A binder for this site on an anti-sigma factor antagonist from Streptosporangiales had to solve a problem of mixed chemistry. The site combined aliphatic side chains on β-strands with polar neighbours and the exposed backbone of the chain's C-terminus. Covering nonpolar groups is generally favourable, whereas polar groups stripped of water need new hydrogen-bond partners.

The target sequence was: MTLIDTAPLGGATASAPAGSALTLIHLCGDIDIFTTSQLRQRLLDALDYSTGLLVLNLSQVTFCGAGGLGVLIGVQGRARARGITLALTGVPLRVARLLRITGLDRRLPIMA

The starting binder was a nanobody (VHH): QVQLQESGGGLVQPGGSLRLSCAASGFTFDNYLDSWVRQAPGEGREWVSSIASRSGSTYYADSVKGRFTIARDNVKNTLYLLMDSLKSDDTAVYYCARMDLDRPGRDSWGQGTQVTVSS

Predicted complex (target, then binder):
């Protein structure tokens, strides 16, 4: 029961180098103990194709439990080790409040 | 689709400064991230800095923090990168890009401008 969409890599026209320095991925549905393993693997795969900035759009996430936050922090650690910045956008108000209360908004920048 | 064109690159000595410009024209969406990305010869693309359209918040790679400043002039629809304290490691082609934060795969890229830092 995982509704996780992976954004296509941006199309390049002239002289674009291989790989993706800017990546946007939409997440959707519930992020809970039943979906965290698939989410983790999808995000780790995205890190393999990213060279700079990976942005996760959470606008269609309906629920994010403690397991989901744990996945994001773990992936953030992996991203940092590779010189990749992990960031969030479209964060629902309830999720943003949870990030603030836990202090995790200081580790996961919210862009826009 | 927005069209992006960089300018302002050139040859500069270590410790010098440059200002890059990226003029945007054409239709654009409301919620986007403007970014500078650079590519040194024989290397992959490296993210340098971004500015968000709605909040105006700025973000920097660790390698450029304190030396580079990203800014945007909404009247001129122009993105800037002010580069101070330049080092030889900053030598690269610099691209500007606009990414739709709401829809994946909607990136627009400029053609790049060369920055060379050499004694």
């Amino acid at each position: 029961m995982t509704l996780i969409d992976t954004a296509p890599l941006g199309g390049a026209t002239a002289s674009a180098p291989a790989g993706s320095a800017l990546t946007l991925i939409h997440l959707c549905g519930d992020i809970d103990i039943f979906t965290t393993s698939q989410l983790r693997q999808r995000l780790l795969d995205a890190l393999d194709y990213s060279t700079g900035l990976l942005v996760l759009n959470l606008s269609q996430v309906t629920f994010c439990g403690a397991g989901g936050l744990g996945v994001l922090i773990g992936v953030q650690g992996r991203a940092r080790a590779r010189g990749i910045t992990l960031a969030l956008t479209g964060v629902p108000l309830r999720v943003a409040r949870l990030l603030r209360i836990t202090g995790l908004d200081r580790r996961l920048p919210i862009m826009a | 689709q927005v069209q992006l064109q960089e300018s302002g690159g050139g040859l500069v000595q270590p410790g010098g400064s440059l200002r890059l410009s990226c003029a945007a024209s054409g239709f654009t969406f409301d919620n986007y991230l403007d970014s500078w990305v650079r590519q040194a010869p024989g290397e992959g693309r490296e993210w340098v800095s971004s500015i968000a359209s709605r909040s105006g918040s700025t973000y920097y790679a660790d390698s450029v923090k304190g030396r580079f400043t990203i800014a945007r002039d909404n009247v001129k629809n122009t993105l800037y990168l002010l580069m101070d304290s330049l080092k030889s490691d900053d030598t690269a082609v610099y691209y500007c890009a606009r990414m739709d934060l709401d829809r994946p795969g909607r990136d627009s890229w400029g053609q790049g401008t060369q920055v060379t830092v050499s004694s």

Residues were numbered sequentially along each chain, not by an antibody scheme. All structures and outcomes were computed predictions, untested by experiment. Each mutant was compared with its parent, the best design up to that point.

The first swap, S35F, replaced a CDR1 serine that rested against target L22. Owing to S35F, the predicted complex weakened greatly. The mutant could not be placed reliably on the target, so its contacts were unknown, but a phenyl ring was probably too large for the space around the serine.

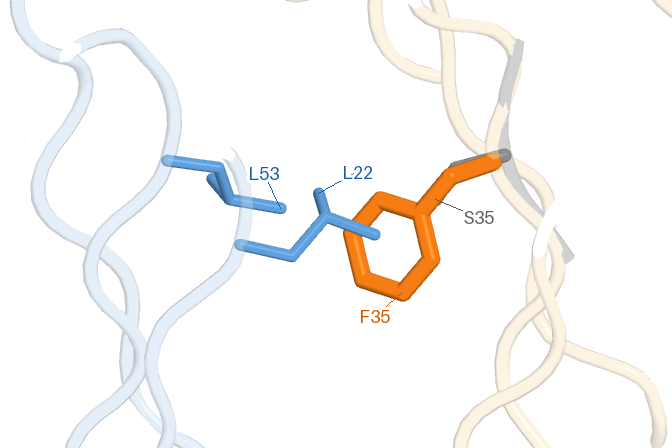
S35F is laid onto the parent's pose near target L22 and L53, with the old side chain gray, the new one orange and target residues blue. Only one of the repeated predictions is pictured each time, with dashes for its possible hydrogen bonds; some don't hold up in repeat predictions, and the text doesn't count them.

L33Y altered a CDR1 leucine that lay against target M111. For L33Y, binding was expected to fall. The tyrosine touched target V55 and M111 and hydrogen-bonded to T89 and the M111 backbone. However, the pose shifted, and binder R45, Y59 and M99 each lost an interaction. Accommodating the ring apparently cost more than its new bonds returned.

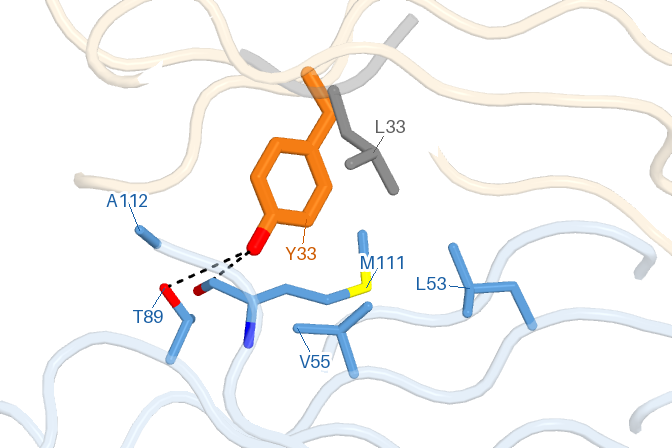
L33Y is shown with target L53, V55, T89, M111 and A112.

In CDR3, D102Y replaced an aspartate whose backbone hydrogen-bonded to target H26. This change decreased the binder's predicted affinity. The backbone bond survived, but the ring gained no packing, suggesting that a well-solvated charge had been given up for nothing.

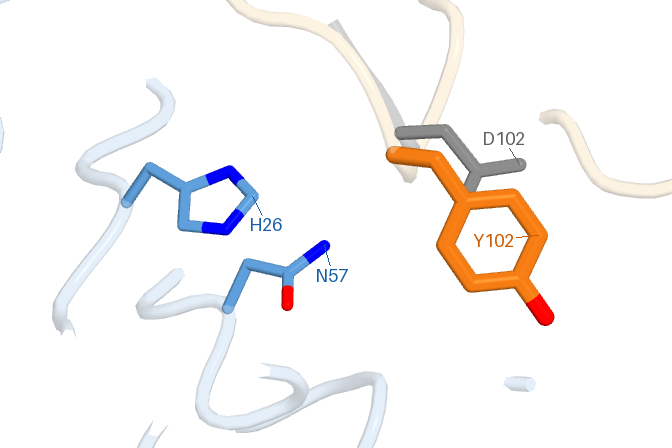
D102Y is shown beside target H26 and N57.

S50I enlarged a CDR2 serine that only grazed target L53. Predicted affinity for S50I was severely compromised. No dependable binding arrangement emerged. As at binder position 35, the small residue may have occupied a space too tight for a bulky replacement.

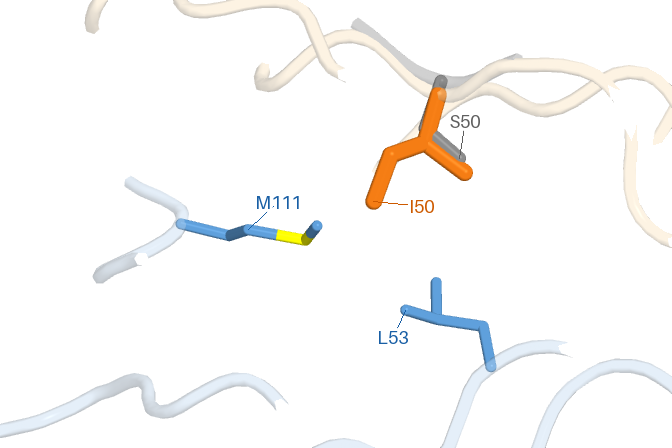
S50I is superimposed on the parent's pose near target L53 and M111.

N31E placed a charge at a CDR1 position that had no consistent contact with the target. The swap rendered the binder less potent in predicted binding. The glutamate brushed target A112, and binder S55 gained a backbone bond to that residue, while binder M99 left target V55. The lost nonpolar packing may have outweighed the added bond.

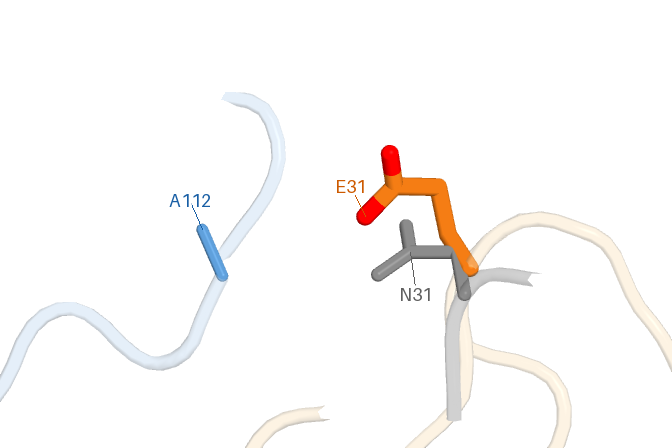
N31E is shown near target A112.

P104I exchanged a CDR3 proline that sat against target A7, L24 and H26. For this mutant, modelled binding persisted essentially unchanged. Isoleucine touched the same residues, so the proline ring itself seemed dispensable. The starting design remained the parent.

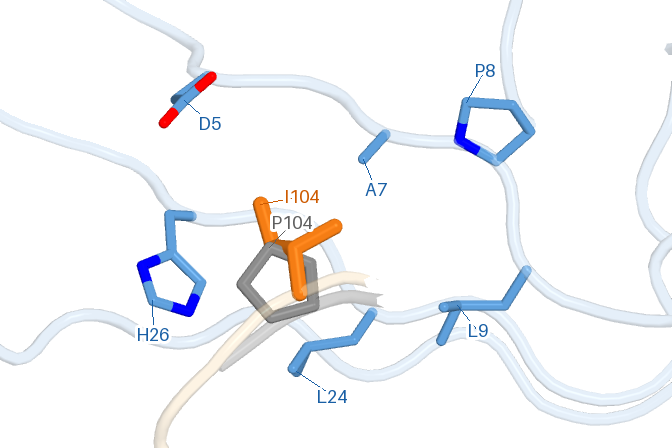
P104I is shown among target residues including A7, L24 and H26.

D107I replaced a CDR3 aspartate that lay just within reach of target G10 and L22. Owing to this swap, the predicted complex strengthened. Isoleucine settled against target L22, although binder P104 lost its packing with target L24. A hydrocarbon side chain probably suited this leucine better than a short carboxylate, which is costly to desolvate. D107I was carried forward.

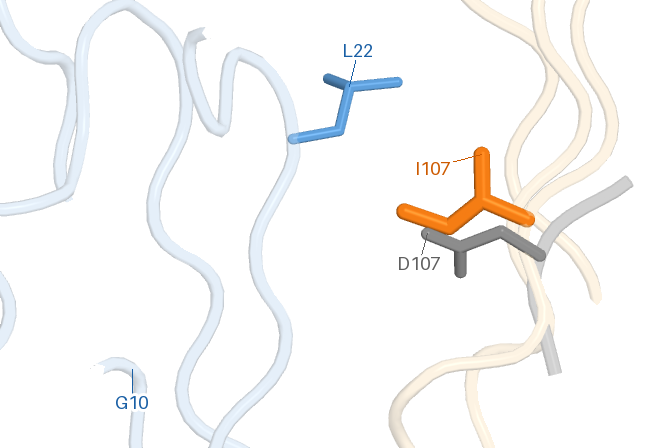
D107I is shown with target G10 and L22.

The next mutant was S35N+A97V+L101D+D102Y. In the parent, S35 contacted target L22 and A97 skimmed it, L101 met target T89 and bonded through its backbone to target N57, and the D102 backbone bonded to target H26. For this combination, binding was expected to fall. In a shifted pose, binder N35 and V97 both contacted target L22, while binder Y102 made backbone bonds to target H26 and N57 and covered V55 and T89. Binder D101 kept only a faint contact with target N57. Trading a packed leucine for a charge was a plausible cause, though the swaps could not be separated.

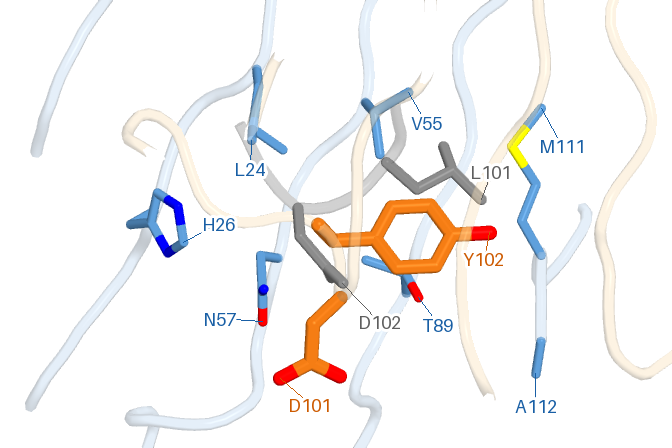
D102Y and L101D are shown with target residues including H26, V55, N57 and T89.

D102L again replaced the aspartate whose backbone bonded to target H26. The change lowered the binder's computed affinity. Leucine lost that bond and only skirted target H26 and N57, while binder R45, W47 and Y59 each lost some packing. Together with D102Y, this suggested that the position offered little burial to a hydrophobic side chain.

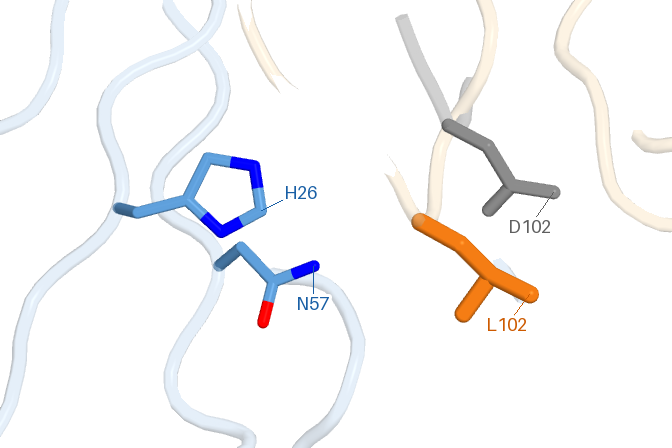
D102L is shown beside target H26 and N57.

R103Y changed a CDR3 arginine in marginal contact with target L24 and H26. Predicted affinity for R103Y was effectively unaltered. Tyrosine remained just as peripheral, which probably explained the indifference, although binder W109 gained contact with target A21. The parent was kept.

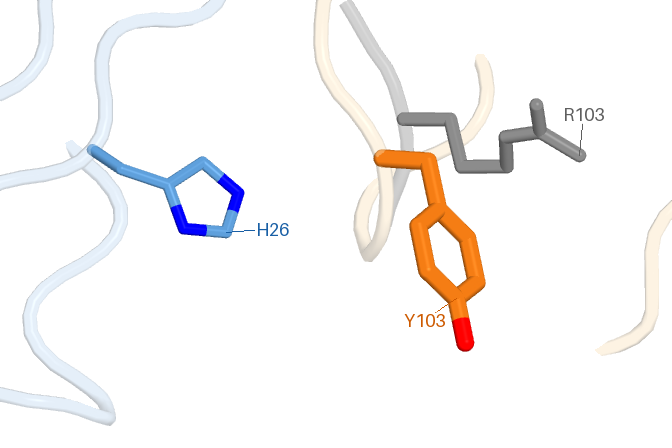
R103Y is shown next to target H26.

A52D+D102N+R103S+P104T involved both CDR2 and CDR3. Beforehand, binder A52 lightly touched target A112, and binder R103 grazed target L24 and H26. That histidine also bonded to the backbone of binder D102 and lay against binder P104. The swaps rendered the binder far less potent in predicted binding. Binder D52 bonded to the target A112 backbone and binder S103 took over the bond to H26, but N102 and T104 scarcely reached the target. Binder S55 and Y59 lost bonds to the target's C-terminal backbone, and binder W47 left target M111. These dispersed losses probably mattered, but no single swap could be blamed.

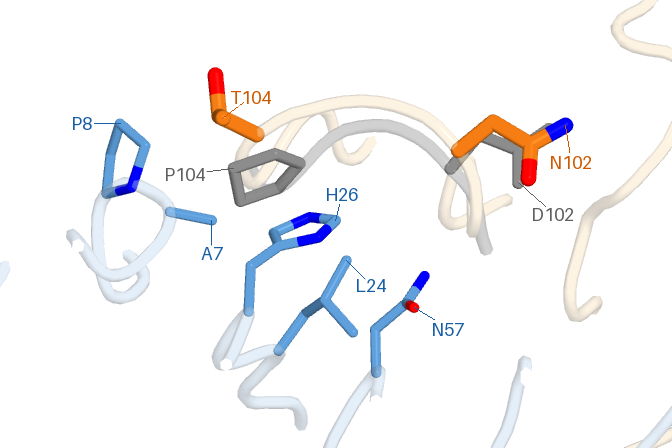
P104T and D102N are shown with target A7, P8, L24, H26 and N57.

D102R reversed the charge of the residue whose backbone bonded to target H26. For this mutant, predicted binding stayed about the same, and the parent was retained. The pose shifted and arginine made only glancing contact with H26, but binder R103 now packed against the histidine and the backbone of binder P104 bonded to it. The loop appeared able to pass this bond between residues, and position 102 seemed to accept either charge.

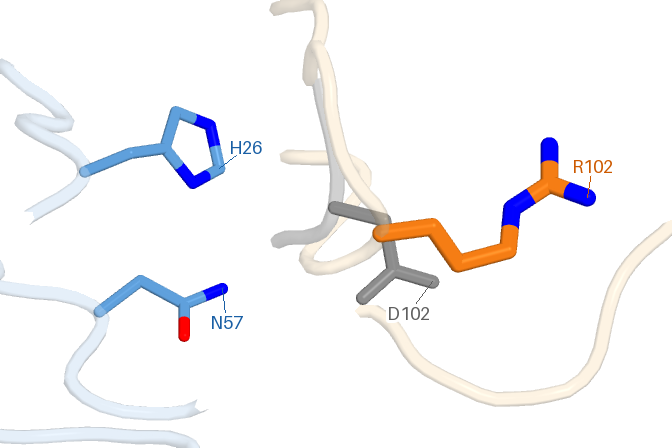
D102R is shown with target H26 and N57.

I107R replaced the isoleucine that leaned on target L22. With this swap, the modelled complex stayed about as stable as before. Arginine still contacted L22, reached target P8, and hydrogen-bonded to target S20 and the L22 backbone. Its long aliphatic stem probably stood in for isoleucine as aspartate could not, while desolvation may have offset the new bonds. Isoleucine stayed in the parent.

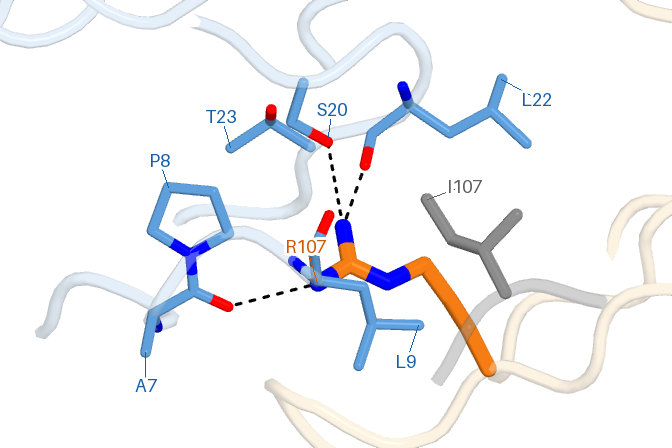
I107R is shown among target residues including P8, S20 and L22.

L101V shortened the CDR3 leucine that touched target T89 and bonded through its backbone to target N57. For L101V, binding was expected to fall sharply. Valine kept both interactions, so the local contacts did not explain the decline. Farther away, binder W47, S55 and Y59 lost interactions with target M111, A112 and P109, respectively. A shorter, β-branched residue may have changed how the binder sat against the C-terminal segment.

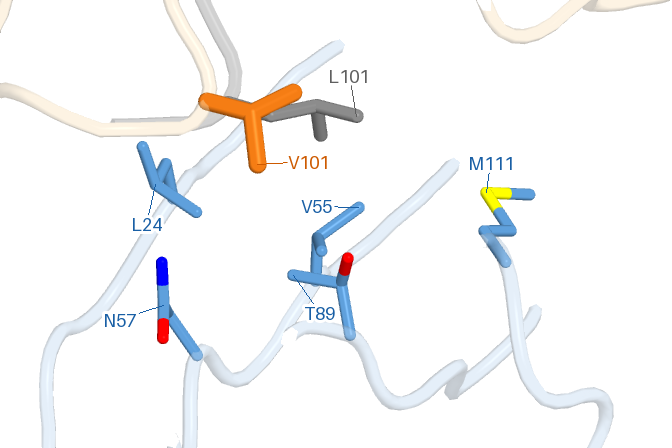
L101V is shown with target L24, V55, N57, T89 and M111.

Y59L removed a CDR2 tyrosine that lay across target P109, I110 and M111 and hydrogen-bonded to the I110 backbone. The change increased the binder's predicted affinity. Leucine kept only the contacts with P109 and M111, and the pose shifted. Binder W47 moved from target M111 to L22, binder A52 met target M111, and binder S55 exchanged a hydrogen bond for packing at target A112. The smaller side chain may have allowed a better overall fit. Y59L joined D107I in the parent.

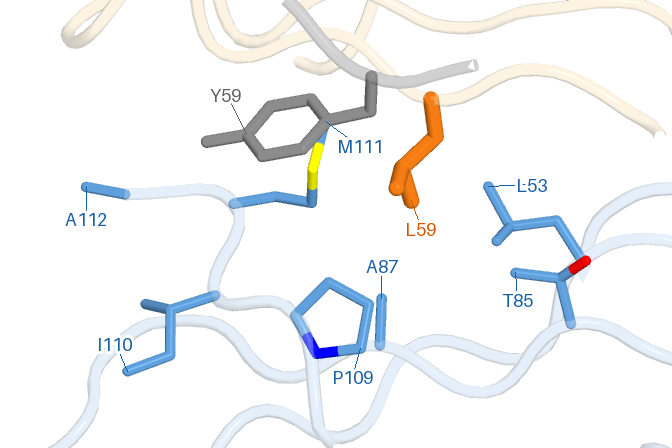
Y59L is shown with target residues including P109, I110 and M111.

D100E+L101Y+D102R+R103Y rewrote a stretch of CDR3. In the parent, the L101 backbone bonded to target N57, while the other three residues made only slight contacts among target L24, H26 and N57. Predicted affinity for this mutant was improved. Binder Y101 kept the backbone bond, lay against target T89 and M111, and bonded to the M111 backbone. Binder Y103 rested on target H26, whereas binder E100 remained marginal and R102 had no stable contact. As the pose shifted, binder A52 and R54 engaged target A112. A tyrosine spanning strand and terminus offered a plausible explanation, but L101Y was never tested alone. All four swaps were carried forward.

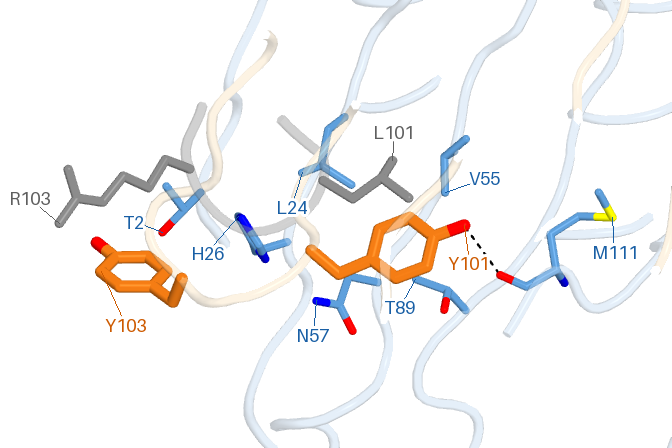
L101Y and R103Y are shown with target residues including H26, N57, T89 and M111.

S50T+I51L+R54S+G105H fell mostly in CDR2. Binder R54 had rested on target A112 and shared a backbone-to-backbone bond with it. The others had touched the target only lightly: S50 at target L53 and M111, I51 at M111, and G105 at I4, L24 and H26. The combination rendered the binder less potent in modelled binding. Binder T50 packed against target L53 and M111, while binder L51 and H105 stayed peripheral. Binder S54 still bonded to target A112, but positions 54 and 55 both lost their backbone-to-backbone bonds with it. Losing that pairing may have been decisive, although no swap was isolated.

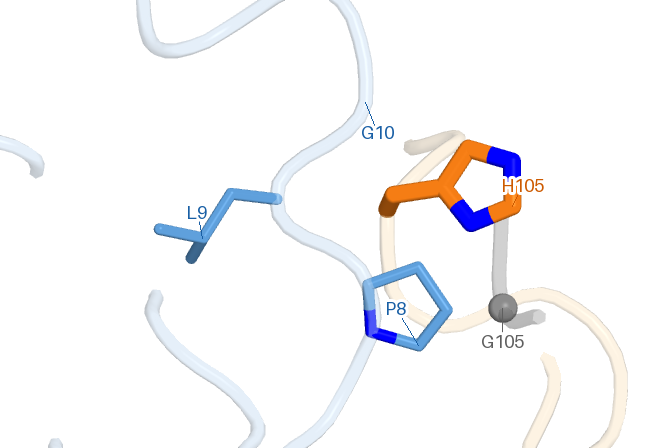
G105H is shown near target P8, L9 and G10, with the parent laid onto the mutant's pose.

The best design overall therefore carried Y59L+D100E+L101Y+D102R+R103Y+D107I. It was predicted to bind far better than the starting nanobody, through a confidently modelled interface.

Its sequence was: QVQLQESGGGLVQPGGSLRLSCAASGFTFDNYLDSWVRQAPGEGREWVSSIASRSGSTLYADSVKGRFTIARDNVKNTLYLLMDSLKSDDTAVYYCARMEYRYPGRISWGQGTQVTVSS

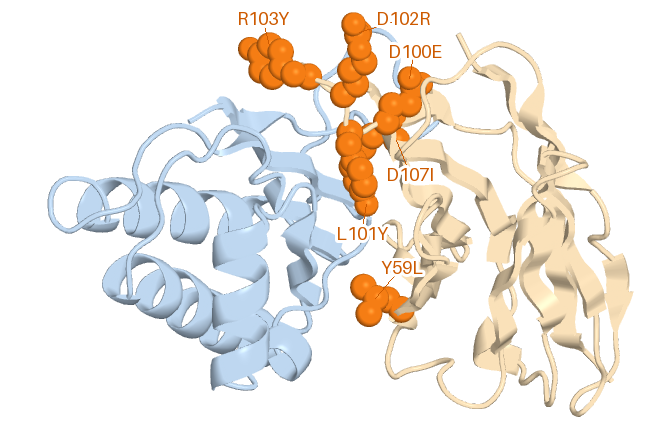
The whole final complex is shown with the target pale blue, the binder pale orange and the side chains that differ from the start as orange spheres.

Taken together, the predictions favoured a largely nonpolar enclosure for target L22, built from binder S35, V37, W47, M99, I107 and W109. Position 107 needed a side chain able to pack there, which isoleucine and arginine both supplied. At the target's C-terminus, the favoured arrangement placed binder L33, A52, S57 and L59 around target M111 and paired the backbones of binder R54 and S55 with target A112. Along the strands, the CDR3 backbone bonded to target H26 and N57, binder Y103 covered the histidine, and position 101 was best served by leucine or, alongside its neighbouring swaps, tyrosine.

The predictions disfavoured bulky residues at binder positions 35 and 50, tyrosine at 33, glutamate at 31, valine at 101, and leucine or tyrosine in place of a charge at 102. Added hydrogen bonds were a poor guide on their own: the favoured designs fitted the L22 patch and the C-terminal segment at the same time.